# Designing a minibinder against an HPr family phosphocarrier protein

Target, an HPr family phosphocarrier protein from Planctomycetia: MVSGDAYQEDEVPGQVKGGDMARRSETRKVTVAHAPGLHARPCLAIVNTVRRFQSEVTICNGDKVANAAEILEIMSLGVPQGTEVTLHAKGPDALEAIDTLEKLFVDNFGFES

Starting binder: GIVRDLRKFADRALEVEQRGEDPSEVEAELRKIYDKFKDYIKKAKKDGDDKEKRELRLELFIIQDLLDLLAEARQ

This is the structural model for those sequences.
Amino acid sequence: MVSGDAYQEDEVPGQVKGGDMARRSETRKVTVAHAPGLHARPCLAIVNTVRRFQSEVTICNGDKVANAAEILEIMSLGVPQGTEVTLHAKGPDALEAIDTLEKLFVDNFGFES
Amino acid sequence: GIVRDLRKFADRALEVEQRGEDPSEVEAELRKIYDKFKDYIKKAKKDGDDKEKRELRLELFIIQDLLDLLAEARQ
């Protein structure tokens, strides 16, 4: 576990060049804490969020892997409330993508808890 | 196949929701797919094919969840 790691601190001033960041790979563990699982509405929020970024994002629930841009794949993970899943982002904006997705999970996908 | 159809209309449900479009066609197609999965579960109950039944039930749950999403859009 290296959550909240030095990676955030490594975003020190300086222009990020696309070529240097193209191979960026980020991993984060998040929990479906308050929503009643990854039902259609949370999955819609995830897909809409991921599509804002250039990075490829996957969600892992144990040995199940879903492309986070594909709503049926996310729904098929069968993630219930209280389940920890692993997010993986790879691409030029991987850090921003994974930070935004983590916030989406923390904010309960925009629902009132 | 039926799985390809489900993927197609799950994607369409997302588009309809995002754009505020009339969900009627997507709802009708999802209900047809739902009925097909129900028939498969009925067939599978014959001989302890428990793994297949679990996966088919997940598909029914997914379809109902998508229908609920679209029903909210009608409000």

Every structure and binding outcome here comes from computation, not experiment.

## Trial 1

If the binder undergoes p.Leu6Asn/p.Glu17Leu/p.Gln18Ser/p.Phe61Tyr, its complex is predicted to form far less readily than that of the reference (the best design so far, here the starting one). In the reference, binder Leu6 and Phe61 rest against target Leu72 and His39, Glu17 forms a salt bridge with target Arg41, and Gln18 hydrogen-bonds to target Asn48. The variant has no reliable pose, so blame cannot be apportioned.

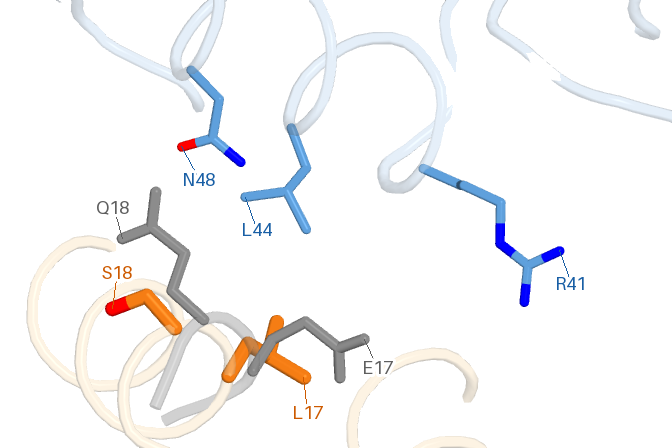
Binder p.Gln18Ser/p.Glu17Leu by target Arg41, Leu44 and Asn48, with old side chains gray, new ones orange and target residues blue. In every panel, a dashed line is a polar contact in that particular model; the text counts only contacts that most of the models share.

## Trial 2

p.Leu6Arg/p.Asp11Tyr/p.Leu14Pro/p.Leu69Pro on the binder: predicted binding sharply down against the reference. Binder Leu14, in helix 1, normally covers target Leu44, Val47 and Ile71, while Leu69, in helix 3, meets target Ala40 and Arg41. Proline lacks the backbone hydrogen a helix needs, so both helices may be distorted.

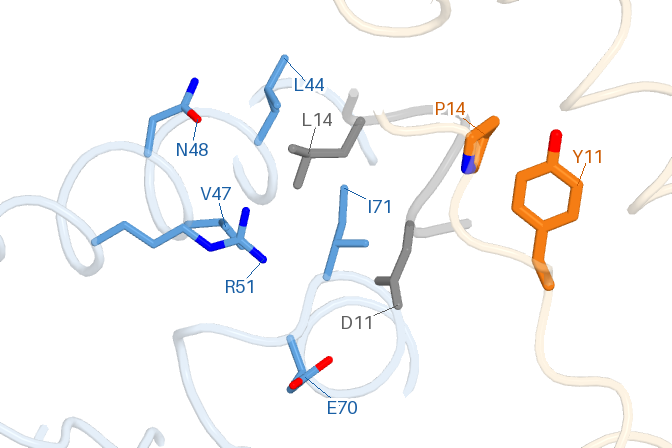
Binder p.Leu14Pro/p.Asp11Tyr, overlaid on the reference pose, by target Leu44, Val47, Glu70 and Ile71.

## Trial 3

With p.Ala10Ser/p.Asp35Gly/p.Lys36Arg, binding is expected to decrease relative to the reference. Binder residue 10 only grazes target Ile71 and Leu72 either way, and positions 35 and 36, in helix 2, make no lasting target contact. Elsewhere, binder Phe61 loses touch with target His39. Glycine may loosen helix 2, but the contacts offer no clear cause.

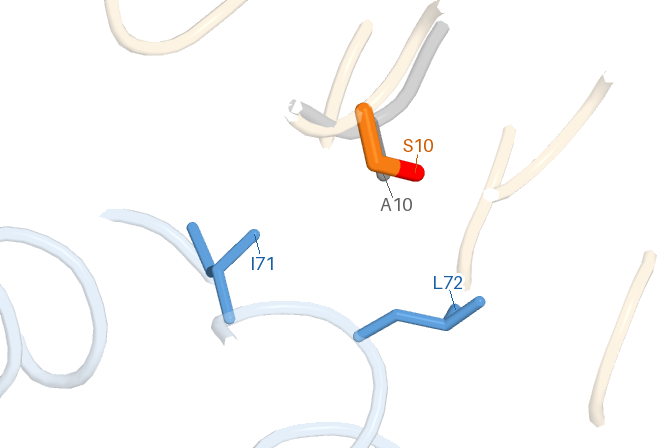
Binder p.Ala10Ser by target Ile71 and Leu72.

## Trial 4

p.Leu14Ile/p.Phe61Leu is worth a look, because it leaves predicted binding about level with the reference. Binder Ile14 keeps target Leu44 and Ile71 but gives up Val47, and Leu61 no longer holds target His39. Both lost contacts seem dispensable here. The reference stays unchanged.

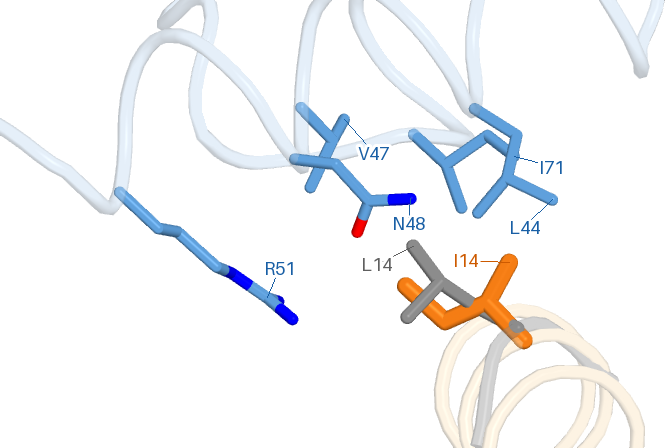
Binder p.Leu14Ile by target Leu44, Val47 and Ile71.

## Trial 5

If the binder undergoes p.Arg7Val/p.Leu69Asp, the modelled complex forms far less readily than the reference's. Binder Arg7 had lain against target Leu72, and Leu69 against target Ala40 and Arg41. Aspartate might seem a partner for that arginine, but it replaces hydrophobic packing with a charge that is costly to bury, one possible reason no convincing pose emerges.

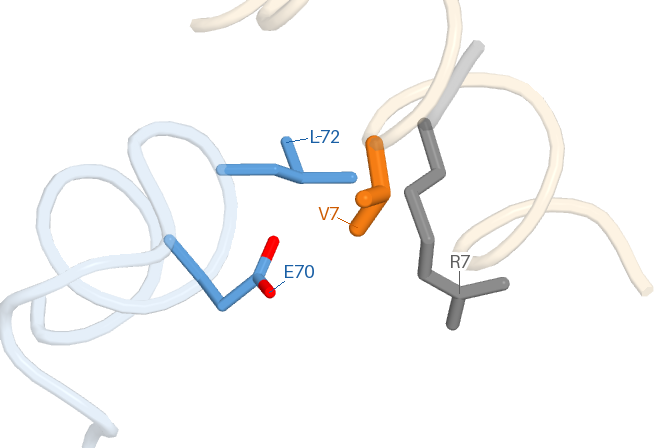
Binder p.Arg7Val, overlaid on the reference pose, by target Glu70 and Leu72.

## Trial 6

p.Leu6Ser/p.Arg7Asp on the binder: computed binding far below the reference, with no dependable pose. Both original side chains lean on target Leu72. Their short, polar replacements probably leave it uncovered, and Asp7 adds negative charge in the region of target Glu70.

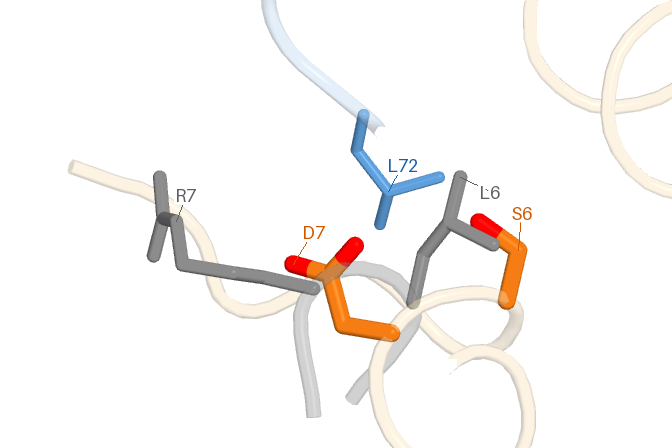
Binder p.Arg7Asp/p.Leu6Ser by target Leu72.

## Trial 7

Once p.Ala10Val/p.Glu17Phe/p.Leu69Tyr/p.Glu72Val is considered, binding is expected to fall steeply from the reference. Binder Glu17 and Glu72 both pair with target Arg41, and neither replacement can supply that charge. Positions 10 and 69 also grow, so crowding is another possible cause.

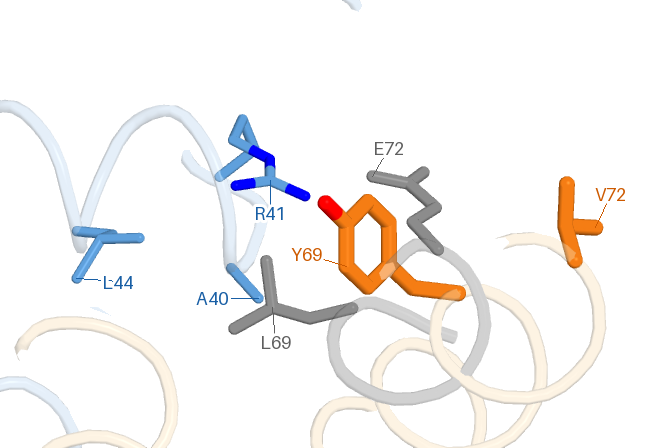
Binder p.Leu69Tyr/p.Glu72Val, overlaid on the reference pose, by target Ala40, Arg41 and Leu44.

## Trial 8

p.Ala10Phe/p.Leu58Gln/p.Ile62Met/p.Asp65Phe merits attention because it greatly impairs predicted binding relative to the reference. Binder Asp65 hydrogen-bonds to target His39 and the backbone of Ala40, which phenylalanine's side chain cannot do. Binder Ile62's fit against target Leu72, Met75 and Ser76 may also suffer. The variant cannot be placed reliably enough to tell.

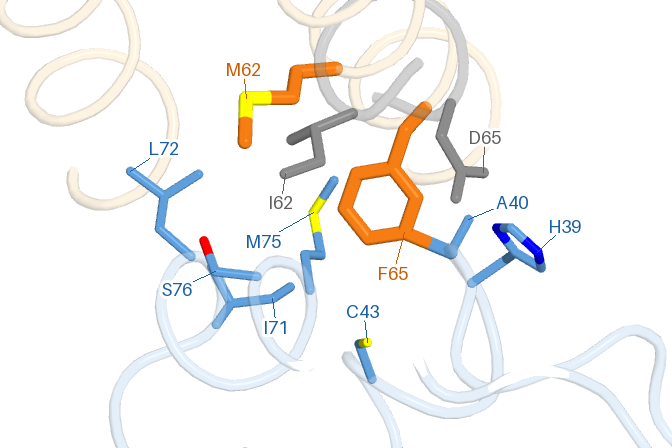
Binder p.Asp65Phe/p.Ile62Met by target His39, Ala40, Leu72, Met75 and Ser76.

## Trial 9

If the binder undergoes p.Leu14Gln/p.Ile62Lys/p.Leu66Tyr, the complex is predicted to form much less readily than the reference's. Binder Leu14 sits on target Leu44, Val47 and Ile71, while Ile62 and Leu66 share target Met75. An amide, a charge and a bulky phenol plausibly suit these greasy surfaces poorly.

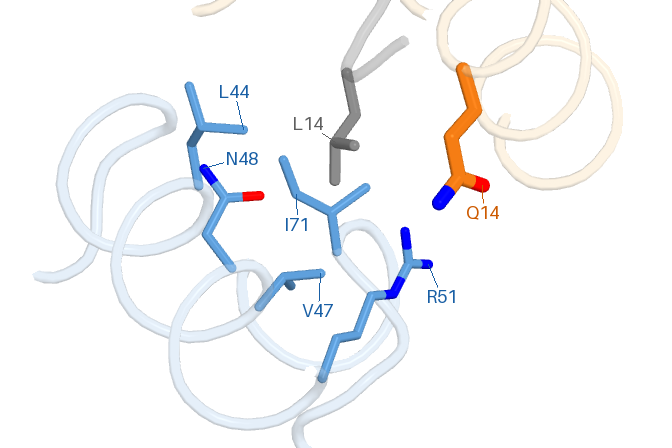
Binder p.Leu14Gln, overlaid on the reference pose, by target Leu44, Val47 and Ile71.

## Trial 10

p.Lys46Ser/p.Ile62Val on the binder: predicted binding up against the reference. Binder position 46 lies in a loop without lasting target contact. Val62 keeps target Met75 but releases Leu72 and Ser76. Meanwhile, binder Glu59 gains a hydrogen bond to target Ser76, and Gln18 settles against target Leu44. A small repositioning may explain the gain, though neither change is isolated. This variant becomes the reference.

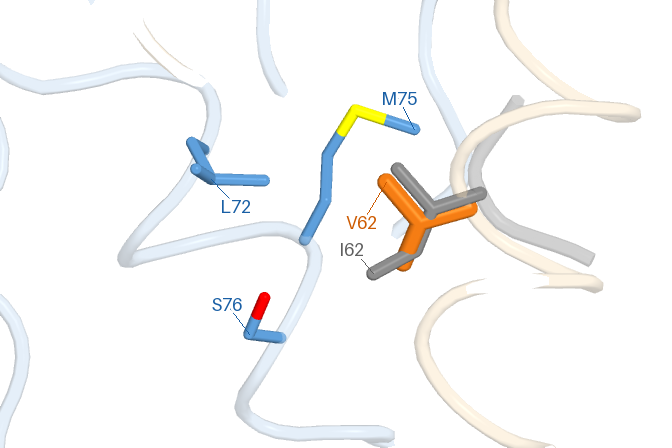
Binder p.Ile62Val by target Leu72, Met75 and Ser76.

## Trial 11

With p.Arg7Phe/p.Asp11Val/p.Val62Arg/p.Glu72Asp, binding is expected to drop far below the reference. Arginine puts a long, charged side chain where binder Val62 met target Met75, echoing the lysine of trial 9. The shorter Asp72 may also struggle to reach target Arg41. Without a trustworthy pose, both explanations are tentative.

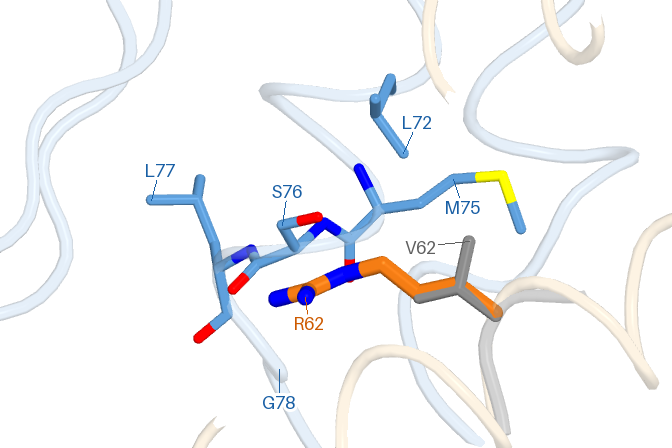
Binder p.Val62Arg, overlaid on the reference pose, by target Leu72, Met75 and Ser76.

## Trial 12

p.Asp11Arg/p.Leu14Val/p.Gln18Thr/p.Leu69Phe is worth a look, because it improves predicted binding over the reference. Binder Asp11 faced a like charge in target Glu70, whereas Arg11 forms a salt bridge with it. Phe69 keeps target Ala40 and Arg41 and adds Leu44. Val14 still meets target Leu44 and Ile71, and Thr18 leaves Leu44 but preserves the hydrogen bond to target Asn48.

Elsewhere, binder Glu15 pairs with target Arg51, while binder Glu72 loses target Arg41. Better charge matching and broader packing probably contribute, and all four changes enter the reference.

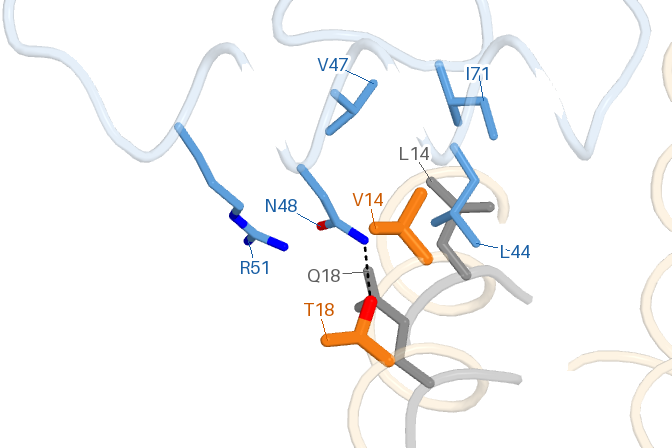
Binder p.Leu14Val/p.Gln18Thr by target Leu44, Asn48 and Ile71.

## Trial 13

If the binder undergoes p.Val14Ala/p.Leu58Ile/p.Phe61Leu/p.Leu66Ile, the modelled complex forms far less readily than the reference's. Alanine may be too small to cover target Leu44 and Ile71, and the isoleucines reshape side chains that met target Ser76 and Met75. Leu61 was tolerated in trial 4, so suspicion falls more on the other three.

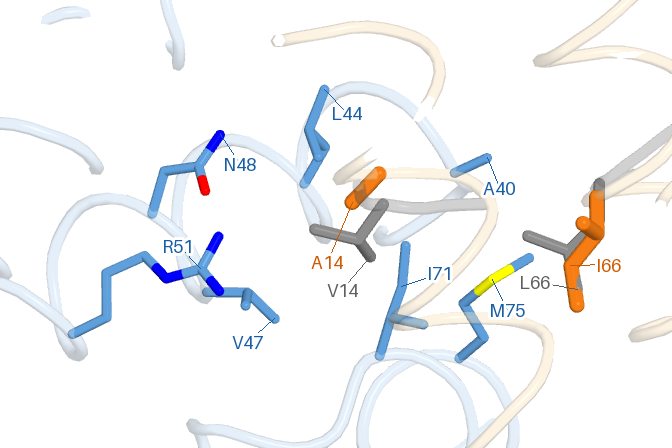
Binder p.Val14Ala/p.Leu66Ile, overlaid on the reference pose, by target Leu44, Ile71 and Met75.

## Trial 14

p.Glu17Leu/p.Lys51Arg/p.Val62Ile on the binder: computed binding up against the reference, which this variant replaces. Binder Glu17 by now only lies against target Leu44, a job that suits leucine. Ile62 regains target Ser76 alongside Met75, binder residue 51 still makes no lasting target contact, and binder Glu72 recovers its salt bridge with target Arg41.

Leu17 also appeared in trial 1, and Ile62 reverses a change from trial 10, so their value likely depends on the accompanying residues.

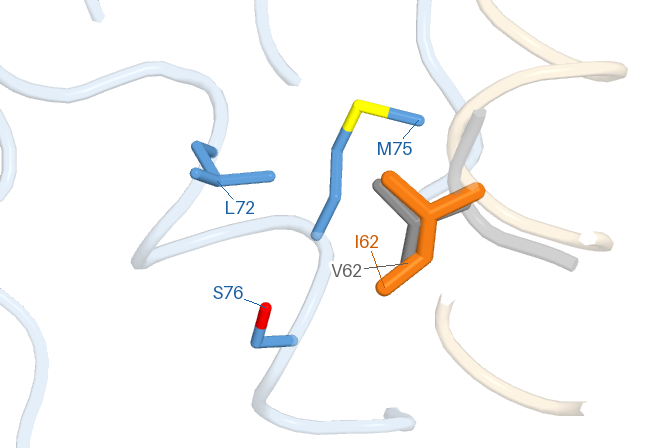
Binder p.Val62Ile by target Leu72, Met75 and Ser76.

## Trial 15

Once p.Leu6Met/p.Ala10Asp/p.Glu15Leu/p.Phe69Trp is considered, binding is expected to decrease greatly relative to the reference. Binder Leu15 cannot keep the salt bridge to target Arg51, and Asp10 brings charge beside hydrophobic target Ile71 and Leu72. Tryptophan may also overfill the space Phe69 occupied against target Ala40, Arg41 and Leu44.

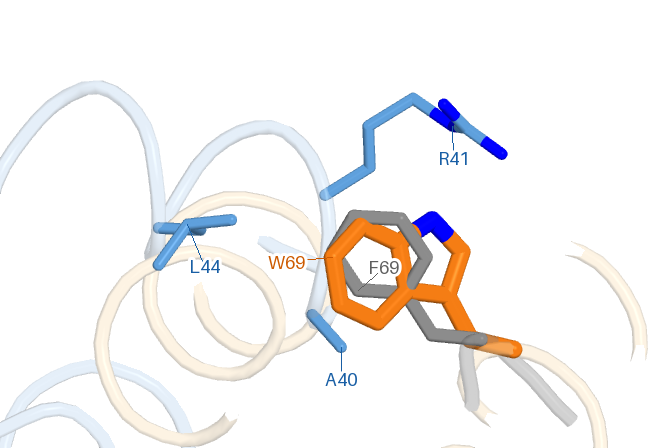
Binder p.Phe69Trp, overlaid on the reference pose, by target Ala40, Arg41 and Leu44.

## Trial 16

p.Ala10Tyr/p.Glu72Asp merits attention because it severely weakens predicted binding relative to the reference, leaving no credible pose. Binder Ala10 just brushes target Ile71 and Leu72, perhaps with no room for a ring. As in trial 11, Asp72 shortens the acid that reached target Arg41. Either change could be responsible.

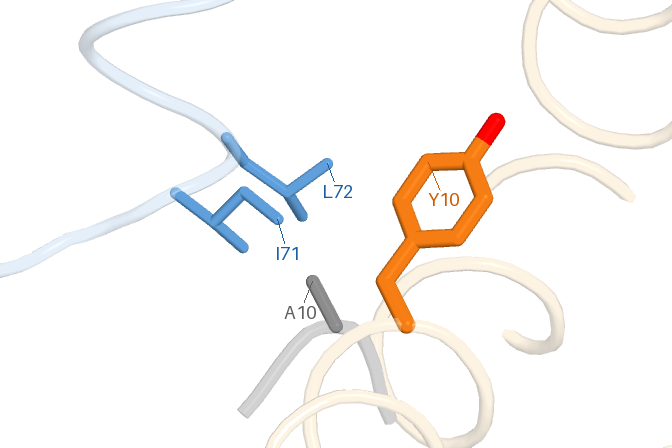
Binder p.Ala10Tyr by target Ile71 and Leu72.

## What the predictions favor

The best design comes from trial 14. It has a confidently modelled interface and is predicted to bind far better than the starting binder.

Final binder: GIVRDLRKFARRAVEVLTRGEDPSEVEAELRKIYDKFKDYIKKAKSDGDDREKRELRLELFIIQDLLDFLAEARQ

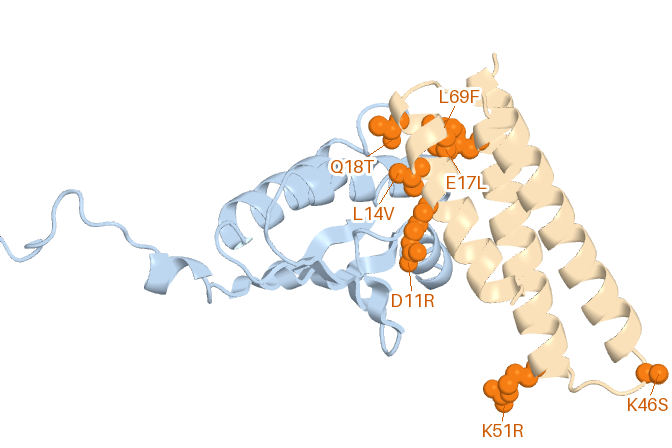
The final complex, with the target pale blue, the binder pale orange and side chains that differ from the start as orange spheres.

The predictions favor hydrophobic packing from binder helices 1 and 3. Leu6 covers target Leu72, a mid-sized aliphatic residue at 14 covers target Leu44 and Ile71, and Leu17 adds to the packing on Leu44. Binder Ile62 (or valine) and Leu66 meet target Met75, while Phe69 spans target Ala40, Arg41 and Leu44.

Around this core, they favor matched polar partners. Binder Arg11, Glu15 and Glu72 pair with target Glu70, Arg51 and Arg41 respectively. Binder Thr18 hydrogen-bonds to target Asn48, and Asp65 to target His39 and the Ala40 backbone.

They disfavor helical prolines, polar or charged residues at binder positions 6, 14, 62 and 69, replacing Ala10, and shortening or removing the acid at 72. Because every trial combines changes, these remain inferences about individual positions.